A phenylalanine on a loop, near a tryptophan from the neighboring strands, marked the site on the target, a bacterial nitric oxide reductase NADH:FprA oxidoreductase. The binder was a 92-residue helical minibinder. All structures and effects here were computed, and none was confirmed by experiment.

Target sequence: MDTSILRKLSYGVYVISTWDNGRPTGCTANSVMQITSSPKITVALSLNHQNYTTECIKETGVFAVSVLAEDSAPSLIGGFGFRSGRDVDKFDGVDYKVEDFLPVISDSCGYLTCRVINTMETDTHTIFLGEVTGAGSFDKGPEMTYAYYHRVVKNS

Starting binder: MSDDDRSERARRLRRQLKGLIAQAKKAIIKIMRHFDDSDDRAELKKFFKQFEQIGKKVEKSSSSSDFRRLLKRFFELSFELNEPIRKIRRSR

Computed backbone of the complex, before any changes:
């Protein structure tokens, strides 16, 4: 099996956020896909079971997707990561706003706010199907792709 | 987790819920000020009262688990509000 073809899939770079017992929490992710358009816009989000953000989204039933820009601070990606944040204030020192009752990254192209309408479990990941409930732009771009991240941000 | 940590989480959750409820109530008032239809206003007032009811339960609760349940109910109610708002805006 030649898994090198998986690198040819197109991904963005996002910060996924929700609430953790009265404070914001989140993680970086590249596994967001728009599933439907009108009349209801839905997106799929896949997160590892070991990621504390997964547990928080299951508890709250809501999440936001912040679309990072090519010139978003690299520390956003490093600071959030893909793994646990249970005992860490992930948003300490992070400039964020509350939009449609969810924390979103100010230093981004913009955001989606979502309610979880269904989930699917795998051995390692939960897939959240989210109905988009709000969206906005911060007039920053172009958007960061996972390919750009690896070519420019990670290697600098 | 210690009793002090549980108390801190409960205080944070209580503060968050109070803030979110206030924001939701303010948003409803703002929408009502911009639309004249008496049926639309009556429907929005029903949501306003439901957010008030969540607020009263927040005042009577002291546990993190109660606050997490009330937060989930807050979001469910906010999503139910979206459909009336969309209908009101389309009918302009």
């Amino acid at each position: 099996m030649d898994t090198s073809i998986l690198r040819k899939l197109s991904y963005g770079v996002y910060v996924i956020s929700t609430w953790d017992n009265g404070r914001p929490t989140g993680c970086t992710a590249n596994s967001v896909m728009q599933i439907t358009s009108s009349p209801k816009i839905t997106v799929a989000l896949s997160l590892n079971h070991q990621n504390y953000t997964t547990e928080c989204i299951k508890e709250t039933g809501v999440f936001a997707v912040s679309v990072l820009a090519e010139d978003s601070a690299p520390s956003l990606i490093g600071g959030f990561g893909f793994r646990s944040g249970r005992d860490v204030d992930k948003f300490d020192g992070v400039d964020y706003k509350v939009e449609d009752f969810l924390p979103v990254i100010s230093d981004s192209c913009g955001y989606l706010t979502c309610r979880v309408i269904n989930t699917m479990e795998t051995d390692t990941h939960t897939i959240f199907l989210g109905e988009v409930t709000g969206a906005g732009s911060f007039d920053k771009g172009p958007e960061m792709t996972y390919a750009y991240y690896h070519r420019v941000v990670k290697n600098s | 987790m210690s009793d002090d940590d549980r108390s801190e989480r409960a205080r944070r959750l209580r503060r968050q819920l109070k803030g979110l409820i206030a924001q939701a109530k303010k948003a409803i008032i703002k929408i009502m000020r911009h639309f004249d239809d008496s049926d639309d206003r009556a429907e929005l007032k029903k949501f306003f009262k439901q957010f008030e009811q969540i607020g009263k339960k927040v005042e009577k609760s002291s546990s993190s688990s109660d606050f997490r349940r009330l937060l989930k109910r807050f979001f469910e109610l906010s999503f139910e509000l979206n459909e009336p708002i969309r209908k009101i805006r389309r009918s302009r």

Replacements were always in the binder, and their contact partners always belonged to the target.

Design 1 carried L13I, F75L, F79H and L81F. Binder Leu13 had touched Asn21, Phe75 had rested on Trp19, Val62, Phe101 and Leu102, and Phe79 on Val62, Arg115 and Thr133. With the start as baseline, predicted affinity fell sharply. No reliable pose emerged to reveal why.

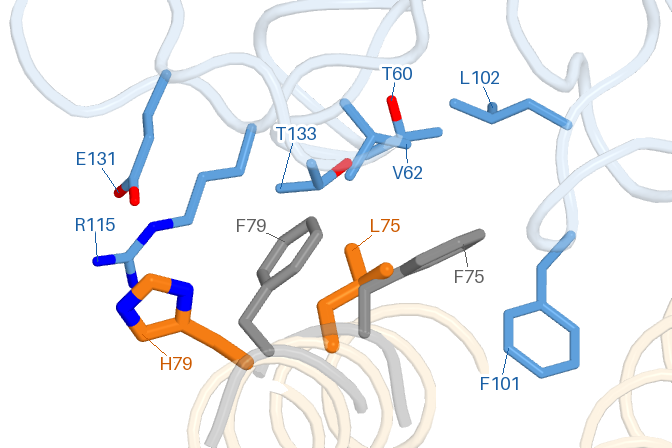
F75L and F79H overlaid on the earlier pose near target Val62, Phe101 and Thr133, with old side chains gray, new ones orange and target residues blue. In every panel, a dashed line is a polar contact in that particular model; a bond that most other predictions lack is treated as absent in the text.

Design 2 combined D5E, R9L, Q23E and F75L. Binder Arg9 had lain against Asn21, Gln23 had grazed Val98 and Phe101, and Phe75 had covered the hydrophobic patch. The modelled interaction suffered badly. The binder's placement was uncertain, leaving the cause open.

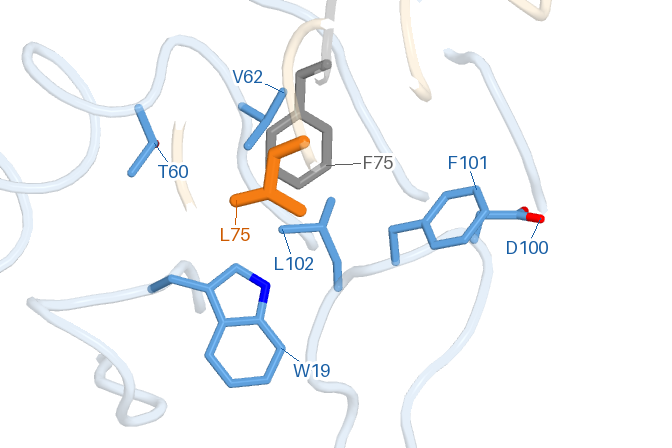
F75L beside target Trp19, Val62 and Phe101.

Design 3 made R12H, L20V, K72S and F75W. Besides the patch under binder Phe75, this involved Arg12's hydrogen bond to the Asn21 backbone and Leu20's contact with Phe101. The predicted hold was far looser, with no dependable pose. Crowding by tryptophan was one possibility.

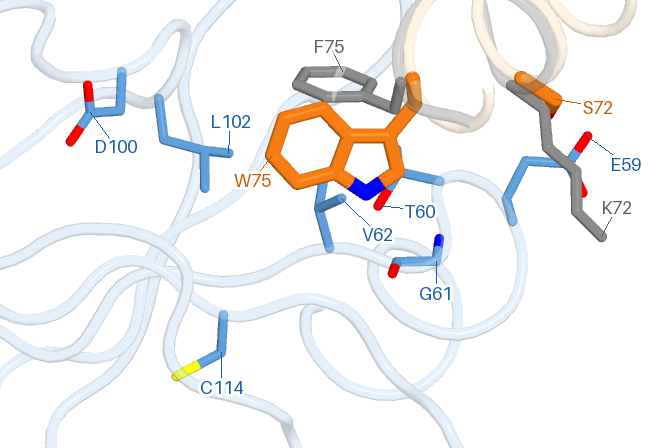
F75W and K72S overlaid on the earlier pose near target Glu59, Thr60 and Val62.

Design 4 introduced R9L, R12N, K72Y and S78I. Both binder arginines had met the Asn21 loop, and Ser78 had touched Phe101. Against the start, computed affinity dropped steeply. No clear pose formed, perhaps partly because shorter side chains could not reach that loop.

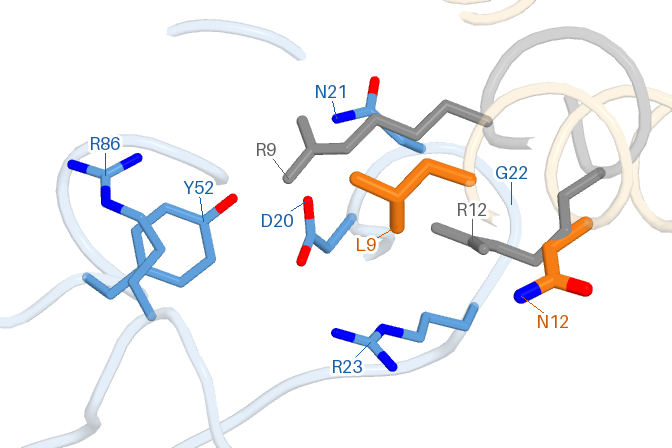
R12N and R9L beside target Asn21, Gly22 and Arg23.

Design 5 brought R12F, L13K, R68E and L71P. Binder Arg12 and Leu13 had lined the same loop, and Arg68 had formed a salt bridge with Glu59. The predicted interaction suffered greatly, and the pose was unresolved. Charge repulsion and a proline within helix 3 were plausible causes.

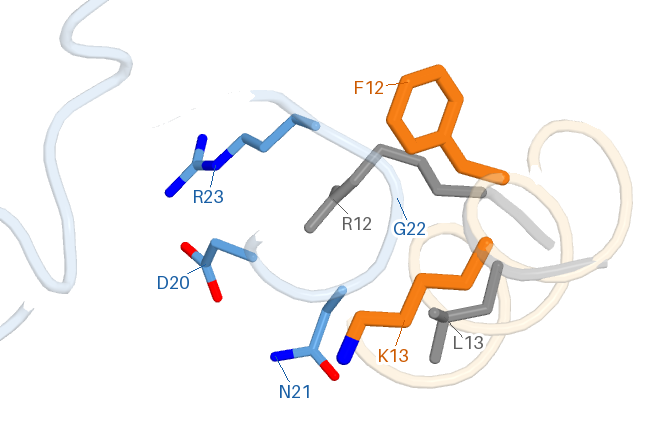
R12F and L13K overlaid on the earlier pose near target Asn21 and Arg23.

Design 6 carried L13I, K72R, S78A and E83L. Binder Leu13 had touched Asn21, Lys72 had brushed Glu59 and Thr60, Ser78 had met Phe101, and Glu83 had no steady partner. The modelled hold was far tighter, and this became the current lead. Binder Arg72 now hydrogen-bonded to the backbone of Lys58 and Glu59, while Ile13 and Ala78 kept the old contacts and Arg68 lost its bond to Asn21. Arginine probably suited the free carbonyls at the end of that target helix, and alanine the nonpolar ring, though neither replacement was tested alone.

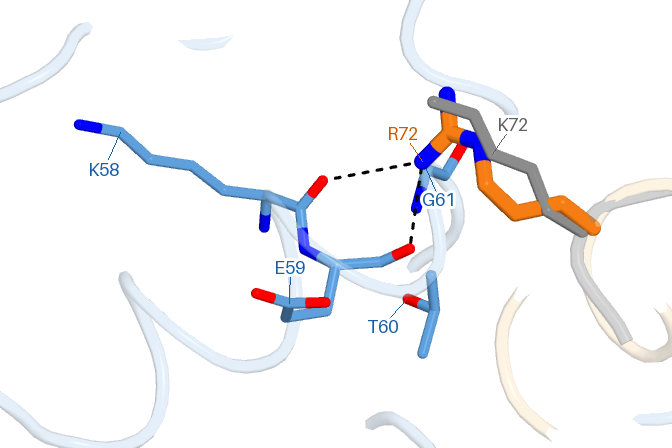
K72R beside target Lys58, Glu59 and Thr60.

Design 7 combined R68E, R72I, F74M and F79W. The binder's two arginines had engaged Glu59, Phe74 had touched Phe101, and Phe79 had sat on the strands. Relative to the current lead, predicted affinity fell heavily, without a trustworthy pose. Isoleucine's inability to replace arginine's hydrogen bonds may have contributed.

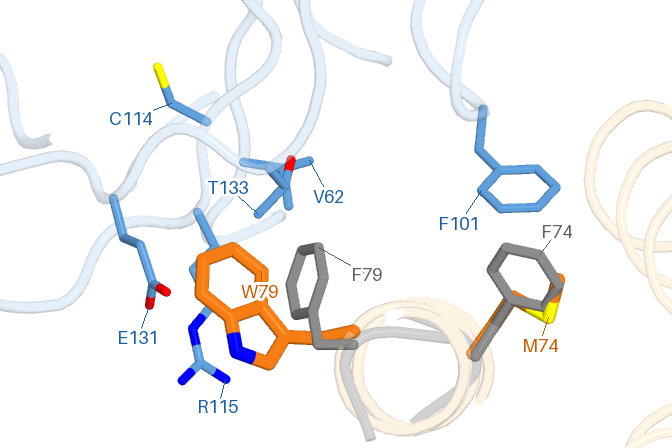
F79W and F74M overlaid on the earlier pose near target Phe101, Arg115 and Thr133.

Design 8 made Q16R, F75L, F79H and N82L. Binder Gln16 had lain on Trp19 and Gly22, both phenylalanines had met Val62, and Asn82 had skimmed Thr133. The computed interaction benefited, and all four replacements were carried forward. Binder Arg16 kept that packing and added hydrogen bonds to Tyr96 and the Gly22 backbone. His79 bonded to Thr133 and the Asp100 backbone, Leu75 fitted against Trp19, Thr60 and Val62, and Leu82 covered Asp100, Phe101 and Thr133. Binder Leu20 and Leu83 also gained contacts. Hydrogen bonds around a nonpolar center likely helped. F75L and F79H had both appeared in design 1, so their value seemed to depend on the accompanying replacements.

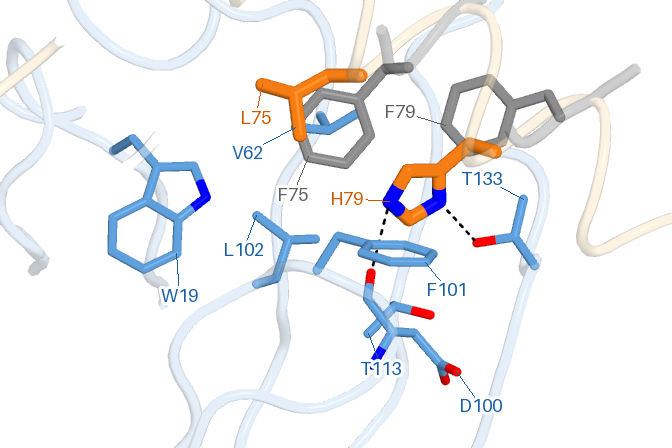
F79H and F75L beside target Trp19, Val62, Asp100 and Thr133.

Design 9 introduced R16Q, Q23E, A78G and P84A. Binder Arg16 had bridged Gly22 and Tyr96, and Ala78 had touched Phe101. The predicted hold was much looser. The pose shifted, binder Gln16 met Gly22 and Arg23 without hydrogen bonds, and Gly78 hardly reached Phe101. Binder Arg12 also lost its backbone bond, suggesting that helix 1 had slipped along the loop.

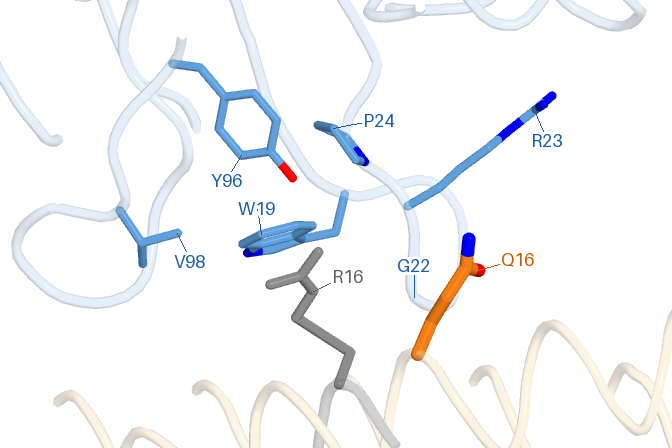
R16Q beside target Trp19, Gly22 and Tyr96.

Design 10 carried S7R, R16E, Q23E and A42K. Of the old residues, only Arg16 had firm contacts, with Trp19, Gly22 and Tyr96. Modelled affinity sank far below the current lead's. Binder Glu16 merely grazed Gly22, and Arg9 and Arg12 lost loop contacts. Glutamate, shorter and unable to donate arginine's hydrogen bonds, was the likeliest cause.

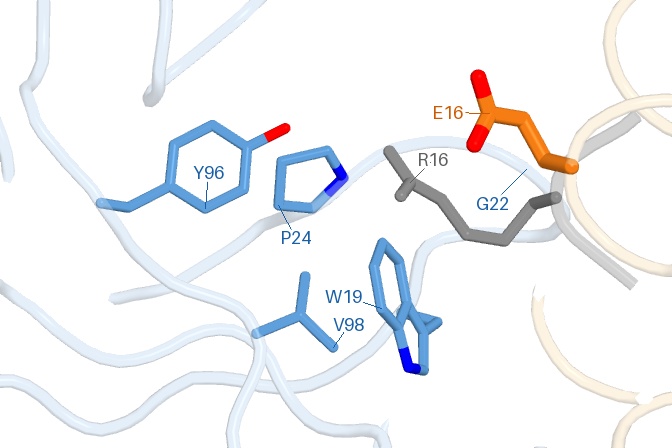
R16E beside target Trp19, Gly22 and Tyr96.

Design 11 brought L20N, A24P, R68V and L71A. Binder Leu20 had rested on Trp19 and Phe101, Ala24 on Phe101, and Arg68 was again bonded to Asn21 in the current lead. The predicted interaction suffered severely, with no settled pose. A polar group against aromatic rings and a proline in helix 1 were both suspect.

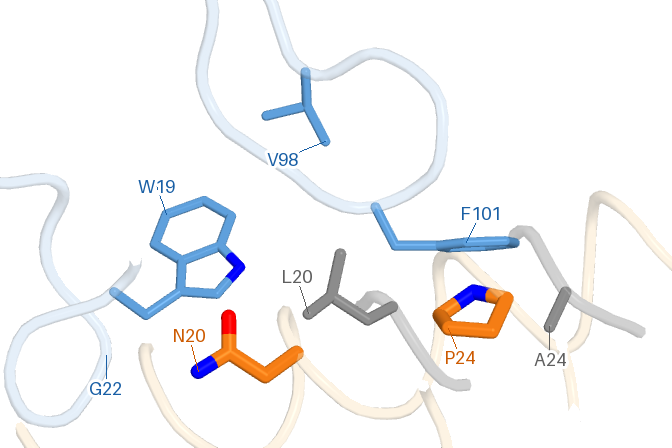
L20N and A24P overlaid on the earlier pose near target Trp19 and Phe101.

Design 12 combined R9N, R16Y, Q23M and R68L. Binder Arg9 and Arg68 had contacted Asn21, and Arg16 had bonded to Gly22 and Tyr96. The computed hold was far looser. The binder adopted another pose in which none of the new residues made steady contact, possibly because several links to the loop vanished together.

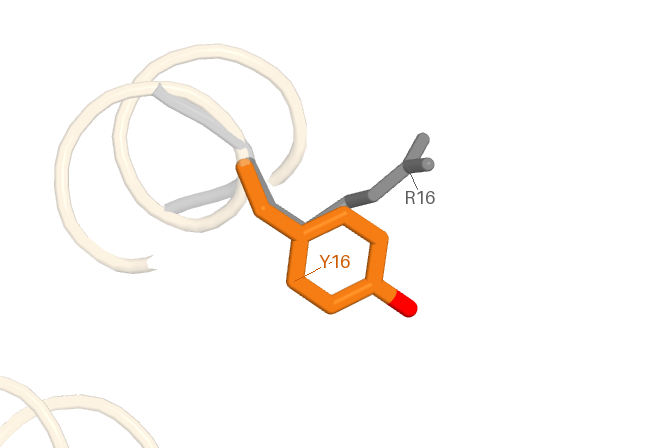
R16Y, with the old binder overlaid on the new pose.

Design 13 made I13H, L75H, L82Y and L83E. Binder Ile13 had touched Asn21, while the leucines had spanned the surface from Trp19 to Thr133. Against the current lead, predicted affinity dropped greatly. The binder sat differently, with all four positions disengaged. More polar side chains probably matched this surface poorly.

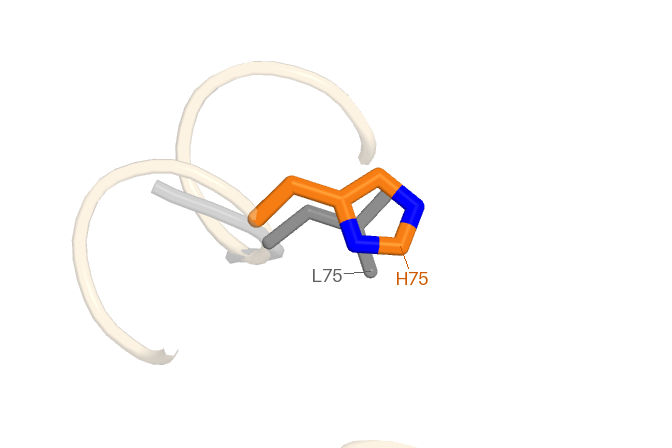
L75H, with the old binder overlaid on the new pose.

Design 14 introduced D37A, E80A, R86Y and R92Q. Binder Arg86 had hydrogen-bonded to the backbone of Val132 and Thr133, Glu80 had brushed Arg115, and the other two had no steady partners. The modelled interaction benefited, making this the current lead. Binder Tyr86 lost those bonds and none of the four gained a contact, so the contacts did not explain the improvement.

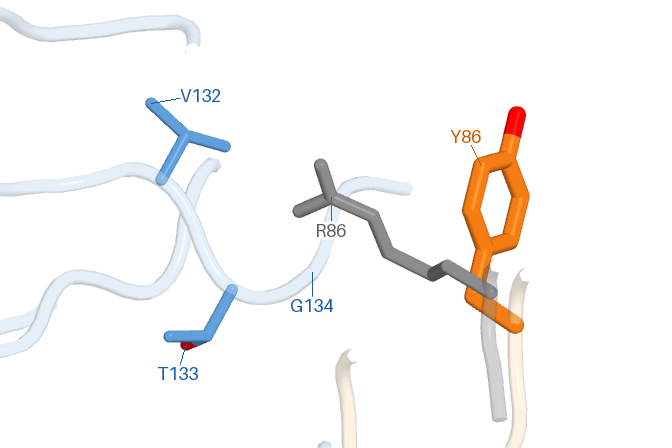
R86Y near target Val132, Thr133 and Gly134.

Design 15 carried R9Y, I13K, L20M and L75F. Binder Arg9 and Ile13 had touched Asn21, and both leucines had met Trp19. The predicted hold was much looser. Binder Tyr9 bonded to the Asp20 backbone and Phe75 reached Phe101, but Met20 missed Trp19 and Arg12 lost its bond to Asn21. The losses apparently outweighed the gains.

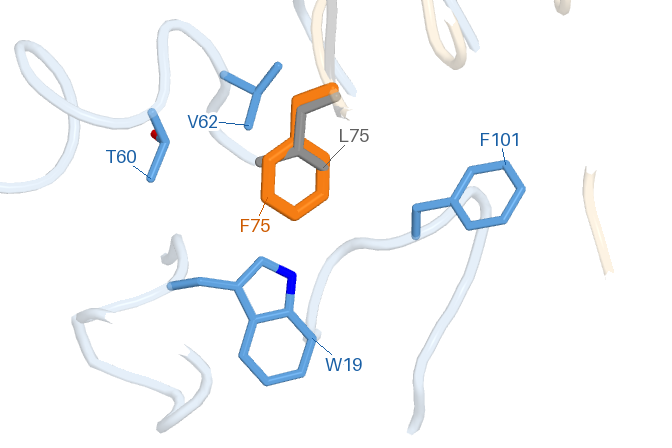
L75F beside target Trp19, Val62 and Phe101.

Design 16 combined R16E, F74L, A80I and L83M. Binder Arg16 had engaged Trp19, Gly22 and Tyr96, Phe74 had touched Phe101, and Leu83 had met Thr133. Computed affinity fell far below the current lead's. Binder Glu16 retained only Gly22, the other new residues made no steady contact, and Arg9 and Arg12 lost loop contacts. The resemblance to design 10 again implicated position 16.

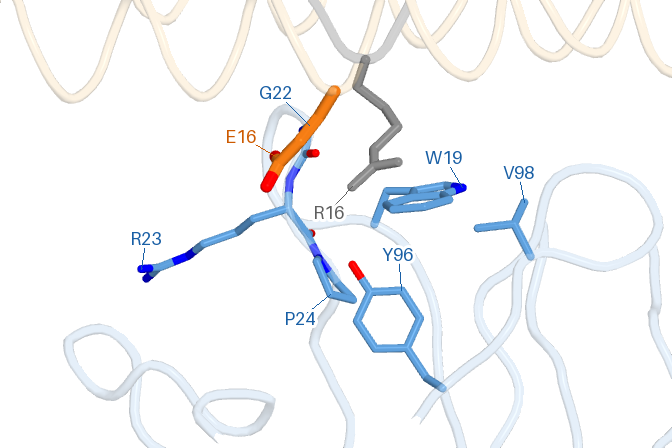
R16E beside target Trp19, Gly22, Arg23 and Tyr96.

Design 14 was the best overall, with predicted binding far stronger than the start's. It accumulated the replacements of designs 6, 8 and 14.

Final binder: MSDDDRSERARRIRRRLKGLIAQAKKAIIKIMRHFDASDDRAELKKFFKQFEQIGKKVEKSSSSSDFRRLLRRFLELAHALLLPIYKIRRSQ

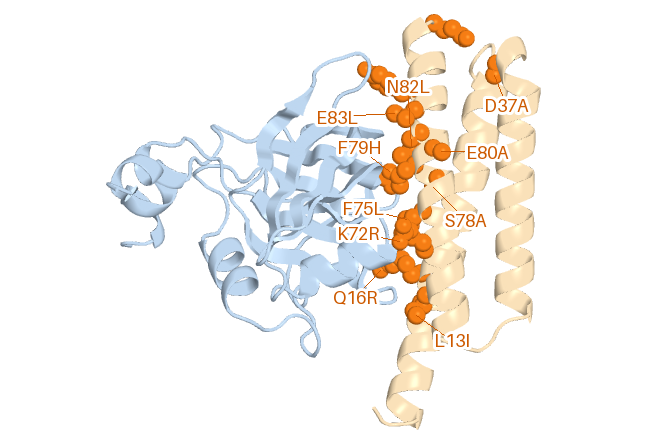
The final complex, with the target pale blue, the binder pale orange and side chains differing from the start as orange spheres.

The predictions favored nonpolar cover for target Trp19, Val62, Phe101 and Thr133, supplied by binder Leu20, Phe74, Leu75, Leu82 and Leu83, with small alanines at 24 and 78. Around this they favored hydrogen-bond donors, many reaching target backbone: binder Arg12 to Asn21, Arg16 to Gly22 and the Tyr96 side chain, Arg72 to Lys58 and Glu59, and His79 to Asp100 and the Thr133 side chain. Binder Arg9, Ile13 and Arg68 flanked target Asn21. The predictions disfavored designs with glutamate at 16 or 68, polar residues at 20 or 75, or new prolines in the contacting helices. Because replacements always came in groups, these preferences remained inferences, with arginine at 16 the most consistently supported.